Shaping a nanobody against a bacterial HEPN domain protein

Target sequence: MMPHEEWLIKAEHDLQAAVMLKSNSNLLDTSVYHTQQCAEKALKAFLVYHKREIEKTHHLKPLLDACSAIDHEFFILKKDVIFLSPFAAEFRYPGECLIPDESDVMSAITSAEKILYFIKRKFL

Starting nanobody: EVQLQASGGGLVQAGGSLRLSCAASRSSFILSLMGWYRQAPGKQRELVASIYFSSYAEYPDSVKGRFAISRDNAENTVYLQMNSLKPEDTAVYYCNTIAFLTAEFWGQGTQVTVSS

The site was a mostly helical surface, where the target's Leu15, Val19, Tyr117 and Phe123 lay among charged residues such as Glu12, Glu113 and Lys120. Every structure and binding outcome here was computed, not measured. Numbering is sequential along each chain, not by an antibody scheme. Substitutions were always in the nanobody, and each design was compared with its parent, the best design up to then.

The first design combined Leu33Ile, Ser54Asp, Tyr56Gly and Leu101Ile. Leu33 had rested on target Tyr117, Ser54 had hydrogen-bonded to Thr110 and Glu113, Tyr56 had covered Thr110 and Lys114, and Leu101 had met Glu5 and Ile9. In the prediction, these seemed to hurt binding greatly. No reliable pose emerged, though Asp54 may have repelled target Glu113.

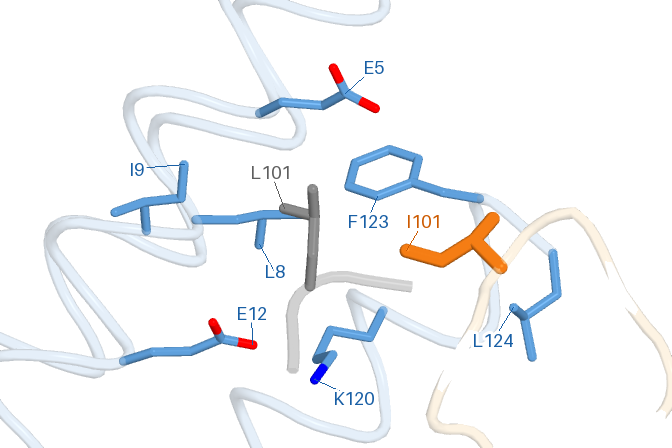
Leu101Ile laid onto the parent's pose near target Glu5 and Ile9, with the old side chain gray, the new orange and the target blue. Throughout, dashed lines are the polar contacts of just the one model drawn; the description keeps to bonds found in a majority of the models.

Leu31Arg, Leu33Val and Leu101Tyr replaced leucines touching, respectively, target Leu15 and Gln16, Tyr117, and Glu5 and Ile9. This design probably bound far worse, by prediction. Its placement was uncertain; arginine may have suited target Leu15 poorly.

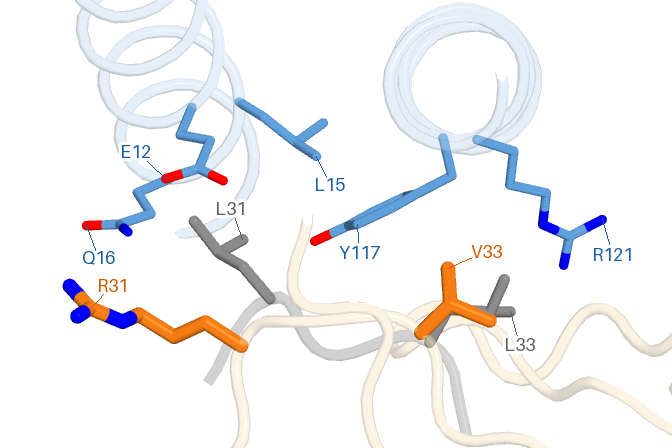
Leu31Arg and Leu33Val near target Leu15, Gln16 and Tyr117.

Leu31Asn, Tyr52Met and Ser54Asn altered the contact with target Leu15, the ring against Glu113, Lys114 and Tyr117, and the hydroxyl bonded to Thr110. Computed binding was much weaker. No dependable complex formed, perhaps because flexible methionine replaced a broad, flat surface.

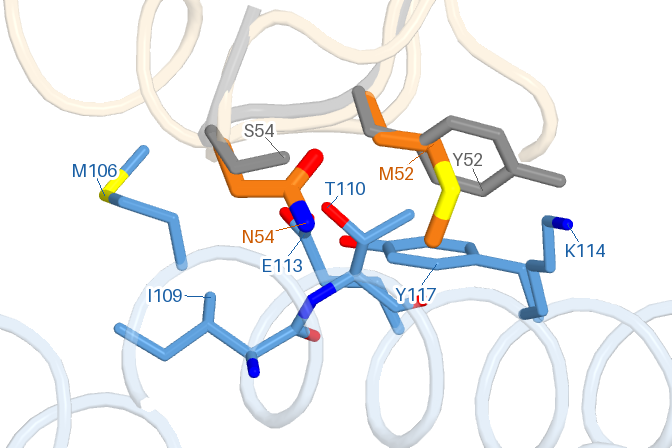
Tyr52Met and Ser54Asn laid onto the parent's pose near target Thr110, Glu113 and Tyr117.

Ser32Thr, Phe53Leu and Ala99His changed residues that had grazed target Tyr117, leaned on Val19 and made a backbone bond to Lys120, respectively. Predicted affinity was severely compromised. With the pose unresolved, contacts offered no explanation.

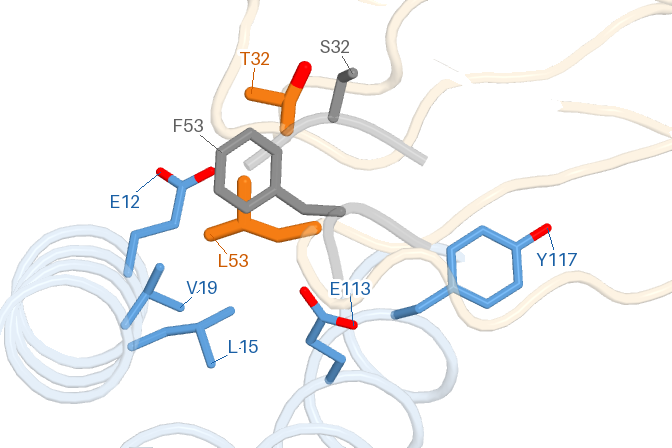
Phe53Leu and Ser32Thr near target Val19, Glu113 and Tyr117.

Tyr52Phe, Tyr56Lys and Leu101Ile changed both tyrosines flanking target Lys114 and the leucine against Ile9. Modelled binding deteriorated sharply. The pose was doubtful, but Lys56 would plausibly have repelled target Lys114.

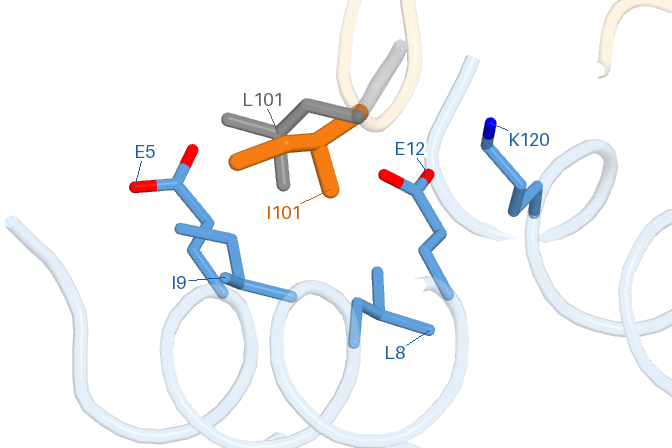
Leu101Ile near target Glu5, Leu8 and Ile9.

Leu31Gly, Leu33Ala and Tyr56Leu shrank side chains touching target Leu15, Tyr117 and Lys114, respectively. This nanobody was expected to bind much more loosely. It found no convincing position, possibly because so much nonpolar surface had gone.

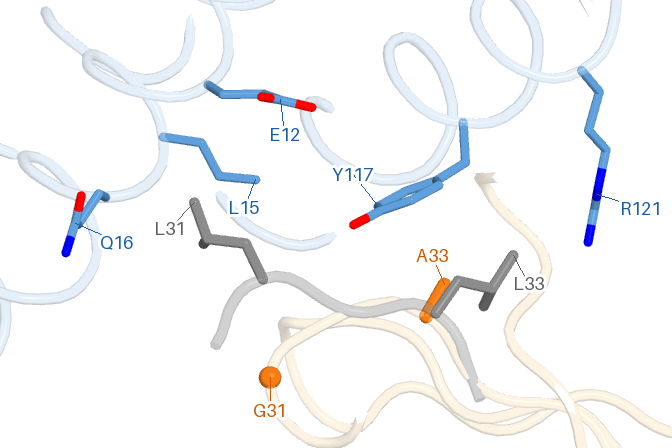
Leu31Gly and Leu33Ala laid onto the parent's pose near target Leu15 and Tyr117.

Leu31Arg, Ser32Asp, Leu33Asp and Tyr52Thr replaced four residues gathered around target Tyr117. Together they seemed, in the model, to hurt binding badly. No trustworthy pose resulted; two aspartates near target Glu113, and the loss of a ring, were possible causes.

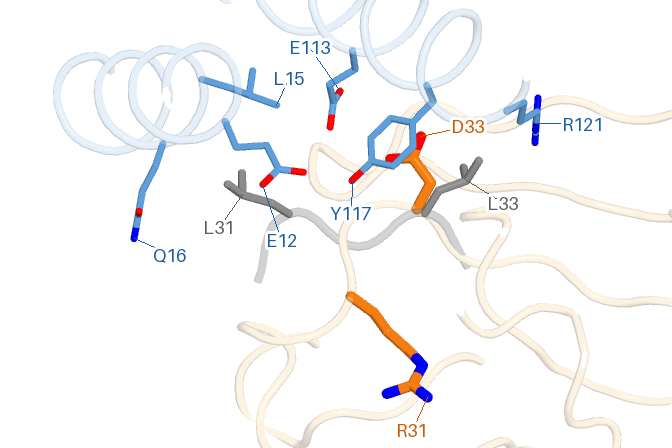
Leu31Arg and Leu33Asp laid onto the parent's pose near target Glu113 and Tyr117.

Next came Phe29Leu, Ser54Thr, Leu101Gly and Thr102Val. Phe29 had lacked a steady partner, Ser54 had bonded to target Thr110 and Glu113, Leu101 had met Glu5 and Ile9, and Thr102 had touched Phe123. The prediction was that this design probably bound worse. Thr54 reached target Met106 and Ile109 but no longer bonded to Glu113. Gly101 kept its backbone bonds to target Glu12 and Lys120, and Val102 touched only Phe123. Both nanobody residues 100 and 101 let go of target Ile9, and these losses perhaps outweighed the gains.

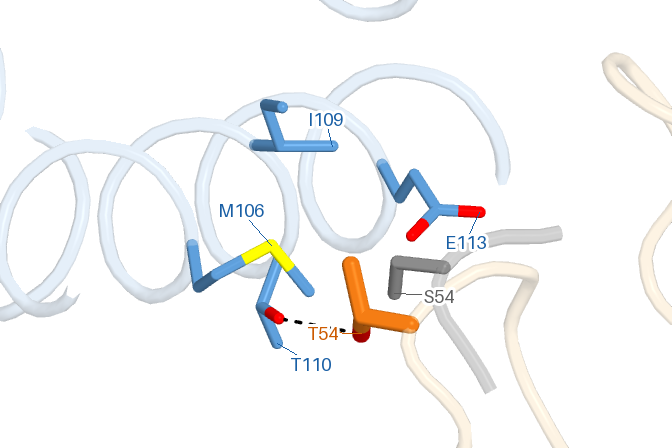
Ser54Thr near target Met106, Ile109, Thr110 and Glu113.

Tyr52Asp, Ser54Gly and Phe100Leu removed the ring beside target Glu113, the hydroxyl bonded to it, and the ring on Ile9 and Glu12. Computation gave far weaker binding. The complex could not be placed reliably; Asp52 may have been repelled by target Glu113.

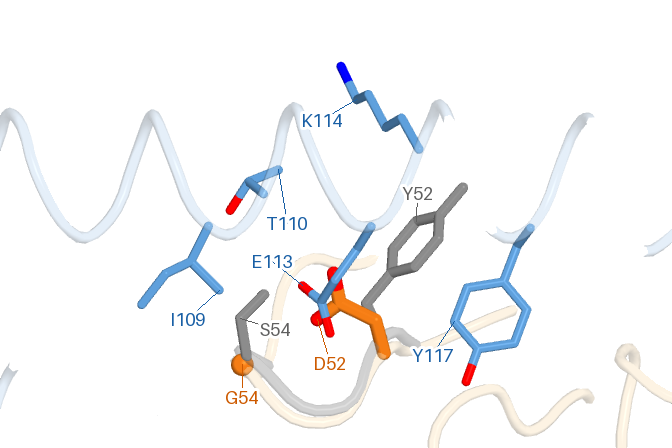
Tyr52Asp and Ser54Gly laid onto the parent's pose near target Thr110 and Glu113.

Ser54Thr, Tyr56Phe and Thr102Leu changed the two residues at target Thr110 and the one on Phe123. Predicted affinity improved, and this design became the parent. Thr54 kept the serine's hydrogen bonds while adding contact with target Met106 and Ile109. Phe56 covered what tyrosine had covered, and Leu102 spread across target Leu8, Lys120, Phe123 and Leu124. The added nonpolar contact probably helped, though no substitution was tested alone.

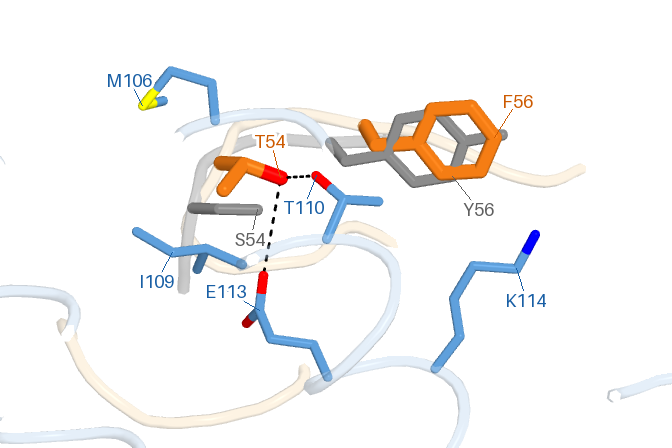
Ser54Thr and Tyr56Phe near target Met106, Ile109, Thr110 and Lys114.

Leu31Asp, Leu33Val, Leu101Thr and Leu102Ile replaced leucines lying on target Gln16 and Val19, on Tyr117, on Glu5, Leu8 and Ile9, and on the Phe123 patch, respectively. Modelled binding deteriorated greatly. Asp31 only brushed the target, Thr101 lost its backbone bond to target Glu12, and Ile102 missed Leu8 and Leu124. A new salt bridge from nanobody Glu104 to target Arg121 apparently could not compensate.

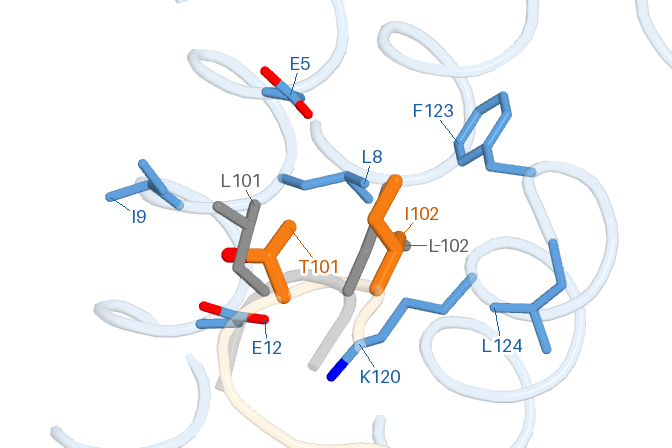
Leu102Ile and Leu101Thr near target Leu8, Glu12, Lys120 and Phe123.

Ser50Ile, Phe53Tyr, Leu101Gly and Ala103Arg followed. Ser50 and Ala103 had made no steady contact, Phe53 had leaned on target Val19, and Leu101 had covered Glu5, Leu8 and Ile9. This design was predicted to bind more tightly, and all four substitutions were carried forward. Tyr53 added target Lys22, Ile50 skimmed Arg121, and Arg103 found no lasting partner. Gly101 retained both backbone bonds, suggesting that its side chain was dispensable here. The contacts did not clearly explain the gain.

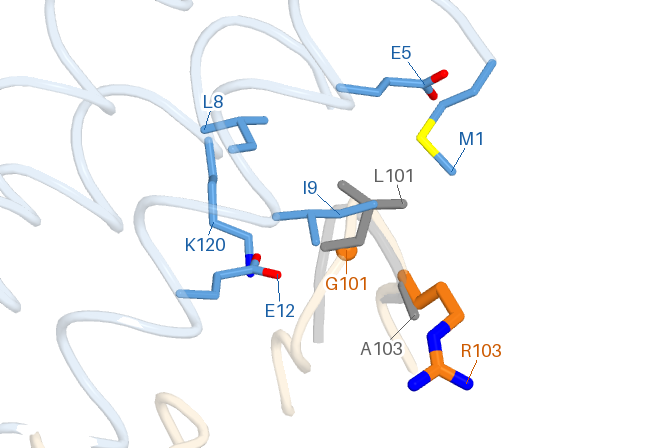
Leu101Gly and Ala103Arg near target Glu5, Glu12 and Lys120.

Ala99Gly, Gly101Leu and Leu102Thr changed two residues with backbone bonds to target Lys120 and the leucine spanning Leu8 to Leu124. They seemed to hurt predicted binding greatly. The backbone bonds survived and Leu101 regained its old partners, but Thr102 lost target Leu8 and Leu124. That loss, or extra flexibility from Gly99, may have been responsible.

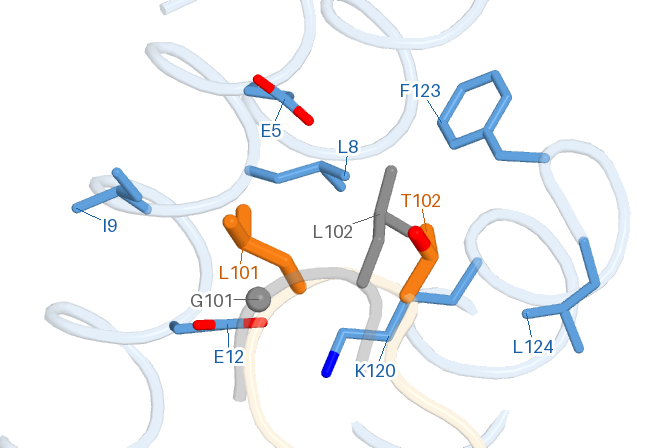
Leu102Thr and Gly101Leu near target Leu8, Phe123 and Leu124.

Leu33Trp, Thr54His and Phe100Asn replaced residues on target Tyr117, on Met106, Ile109 and Thr110, and on Glu12, respectively. By prediction, this design probably bound worse. Trp33 reached target Leu116 and Lys120, and Asn100 made a backbone bond to Glu12, but His54 lost the hydrogen bonds to Thr110 and Glu113. Backbone bonds from nanobody Leu31 and Ala99 also vanished, suggesting that the bulkier residues had displaced the loops.

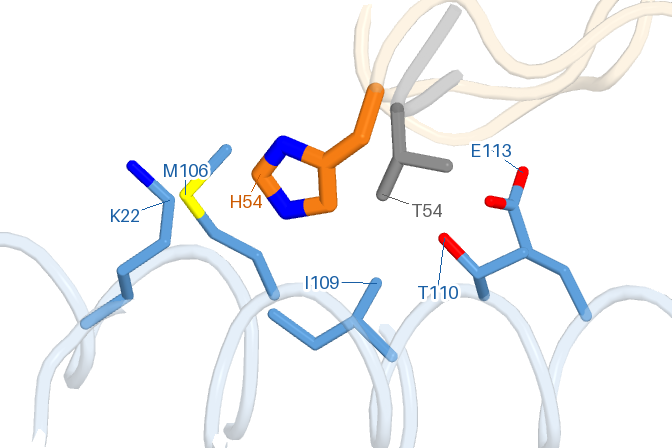
Thr54His near target Lys22, Met106, Ile109 and Thr110.

Phe56Tyr, Glu58Asp and Ile98Thr altered the ring on target Thr110 and Lys114, a glancing contact with Lys114, and a side chain against Tyr117, Arg121 and Leu124. Computed binding was far weaker. No credible pose appeared; threonine may have been too small and polar for position 98.

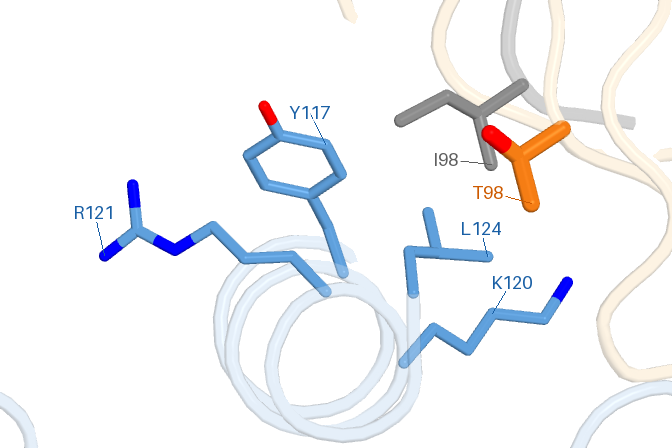
Ile98Thr near target Tyr117, Arg121 and Leu124.

Leu33Asn, Tyr52Asn and Tyr53Ile replaced residues against target Tyr117, Glu113 and Lys114, and Val19 and Lys22, respectively. Expected affinity was heavily compromised. The arrangement was uncertain, possibly because two neighbouring rings had gone.

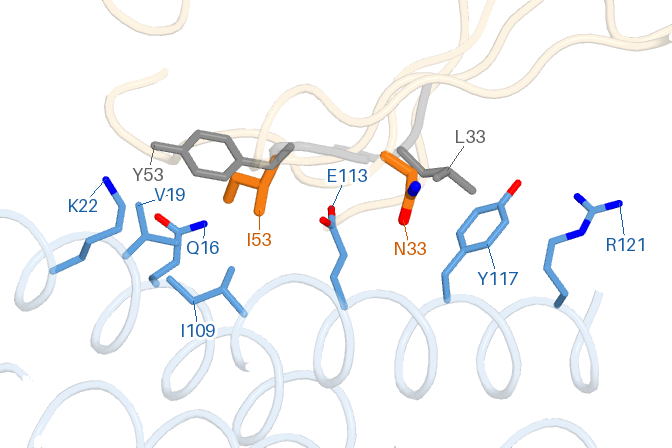
Tyr53Ile and Leu33Asn near target Val19, Lys22 and Tyr117.

Ile50Val, Tyr52Phe, Tyr53Phe and Phe56Tyr trimmed a residue skimming target Arg121 and removed or added hydroxyls on the rings along Glu113, Val19 and Lys114. Predicted binding deteriorated markedly. Val50 and Phe52 touched target Tyr117, but Tyr56 lost Lys114, and nanobody Leu31 and Thr54 lost backbone bonds. Even conservative substitutions could apparently shift the fit.

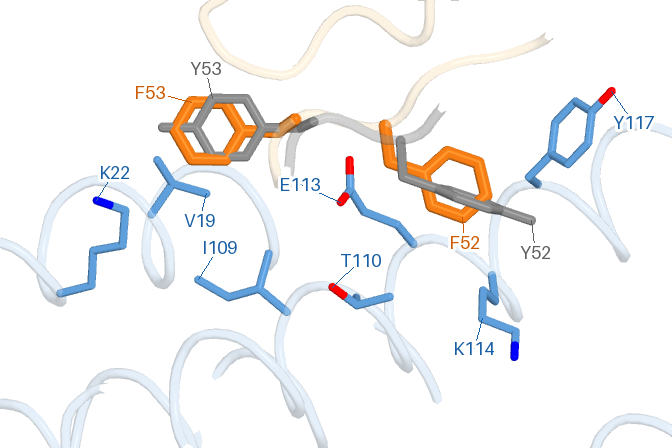
Tyr53Phe and Tyr52Phe near target Val19, Glu113 and Tyr117.

Ser32Phe, Leu33Thr and Ile98Phe changed three residues at target Tyr117: Ser32 had grazed it, Leu33 had rested on it and bonded to it through the backbone, and Ile98 had also reached Arg121 and Leu124. This design was modelled to bind more tightly and was kept. Phe32 covered target Leu15, Gln16, Val19 and Glu113, Thr33 hydrogen-bonded to Glu113, and Phe98 lay against Tyr117, Lys120 and Leu124. Nanobody Leu31 withdrew while Phe29 and Ile30 engaged target Gln16. The first binding loop had apparently rearranged, which may explain why a polar residue now suited position 33.

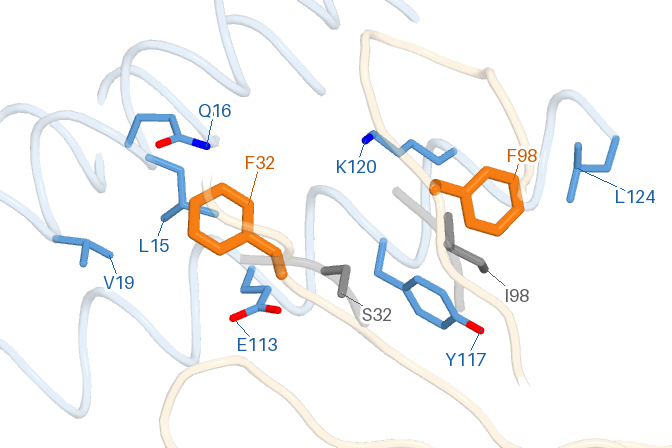
Ile98Phe and Ser32Phe near target Leu15, Val19, Tyr117 and Leu124.

That design was the best overall, with a confidently modelled interface and far better predicted binding than the start. It carried Ser32Phe, Leu33Thr, Ser50Ile, Phe53Tyr, Ser54Thr, Tyr56Phe, Ile98Phe, Leu101Gly, Thr102Leu and Ala103Arg.

Final nanobody: EVQLQASGGGLVQAGGSLRLSCAASRSSFILFTMGWYRQAPGKQRELVAIIYYTSFAEYPDSVKGRFAISRDNAENTVYLQMNSLKPEDTAVYYCNTFAFGLREFWGQGTQVTVSS

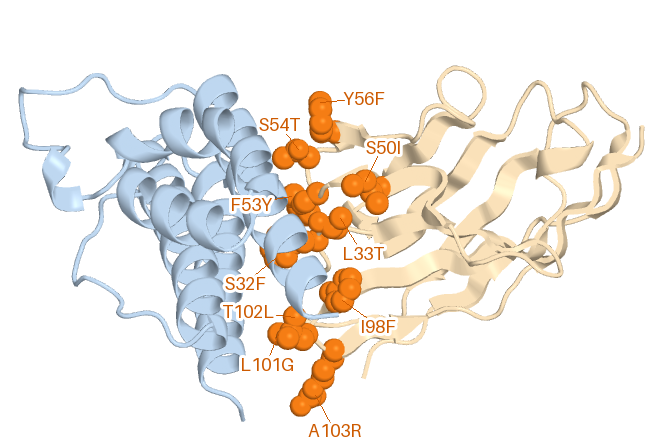
The final complex, with the target pale blue, the nanobody pale orange and the substituted side chains as orange spheres.

The predictions favored broad nonpolar contact anchored by hydrogen bonds, although every substitution was judged in company. In the nanobody, they favored aromatic rings at 32 over target Leu15 and Val19, at 52 and 98 around Tyr117, at 53 on Val19, and at 56 along Thr110 and Lys114. Threonine suited 33 and 54, offering small hydroxyl-bearing side chains to target Glu113 and Thr110. Leucine at 102 covered target Leu8 and Phe123, while glycine sufficed at 101, where the backbone bonded to Glu12 and Lys120.

The predictions disfavored designs that placed aspartate near target Glu113 or lysine near Lys114, replaced nanobody Tyr52, shrank or branched Leu102 differently, or put a small polar residue at 98. More contacts did not always help, and the favored designs added nonpolar coverage while keeping hydrogen bonds to target Glu12, Thr110, Glu113 and Lys120.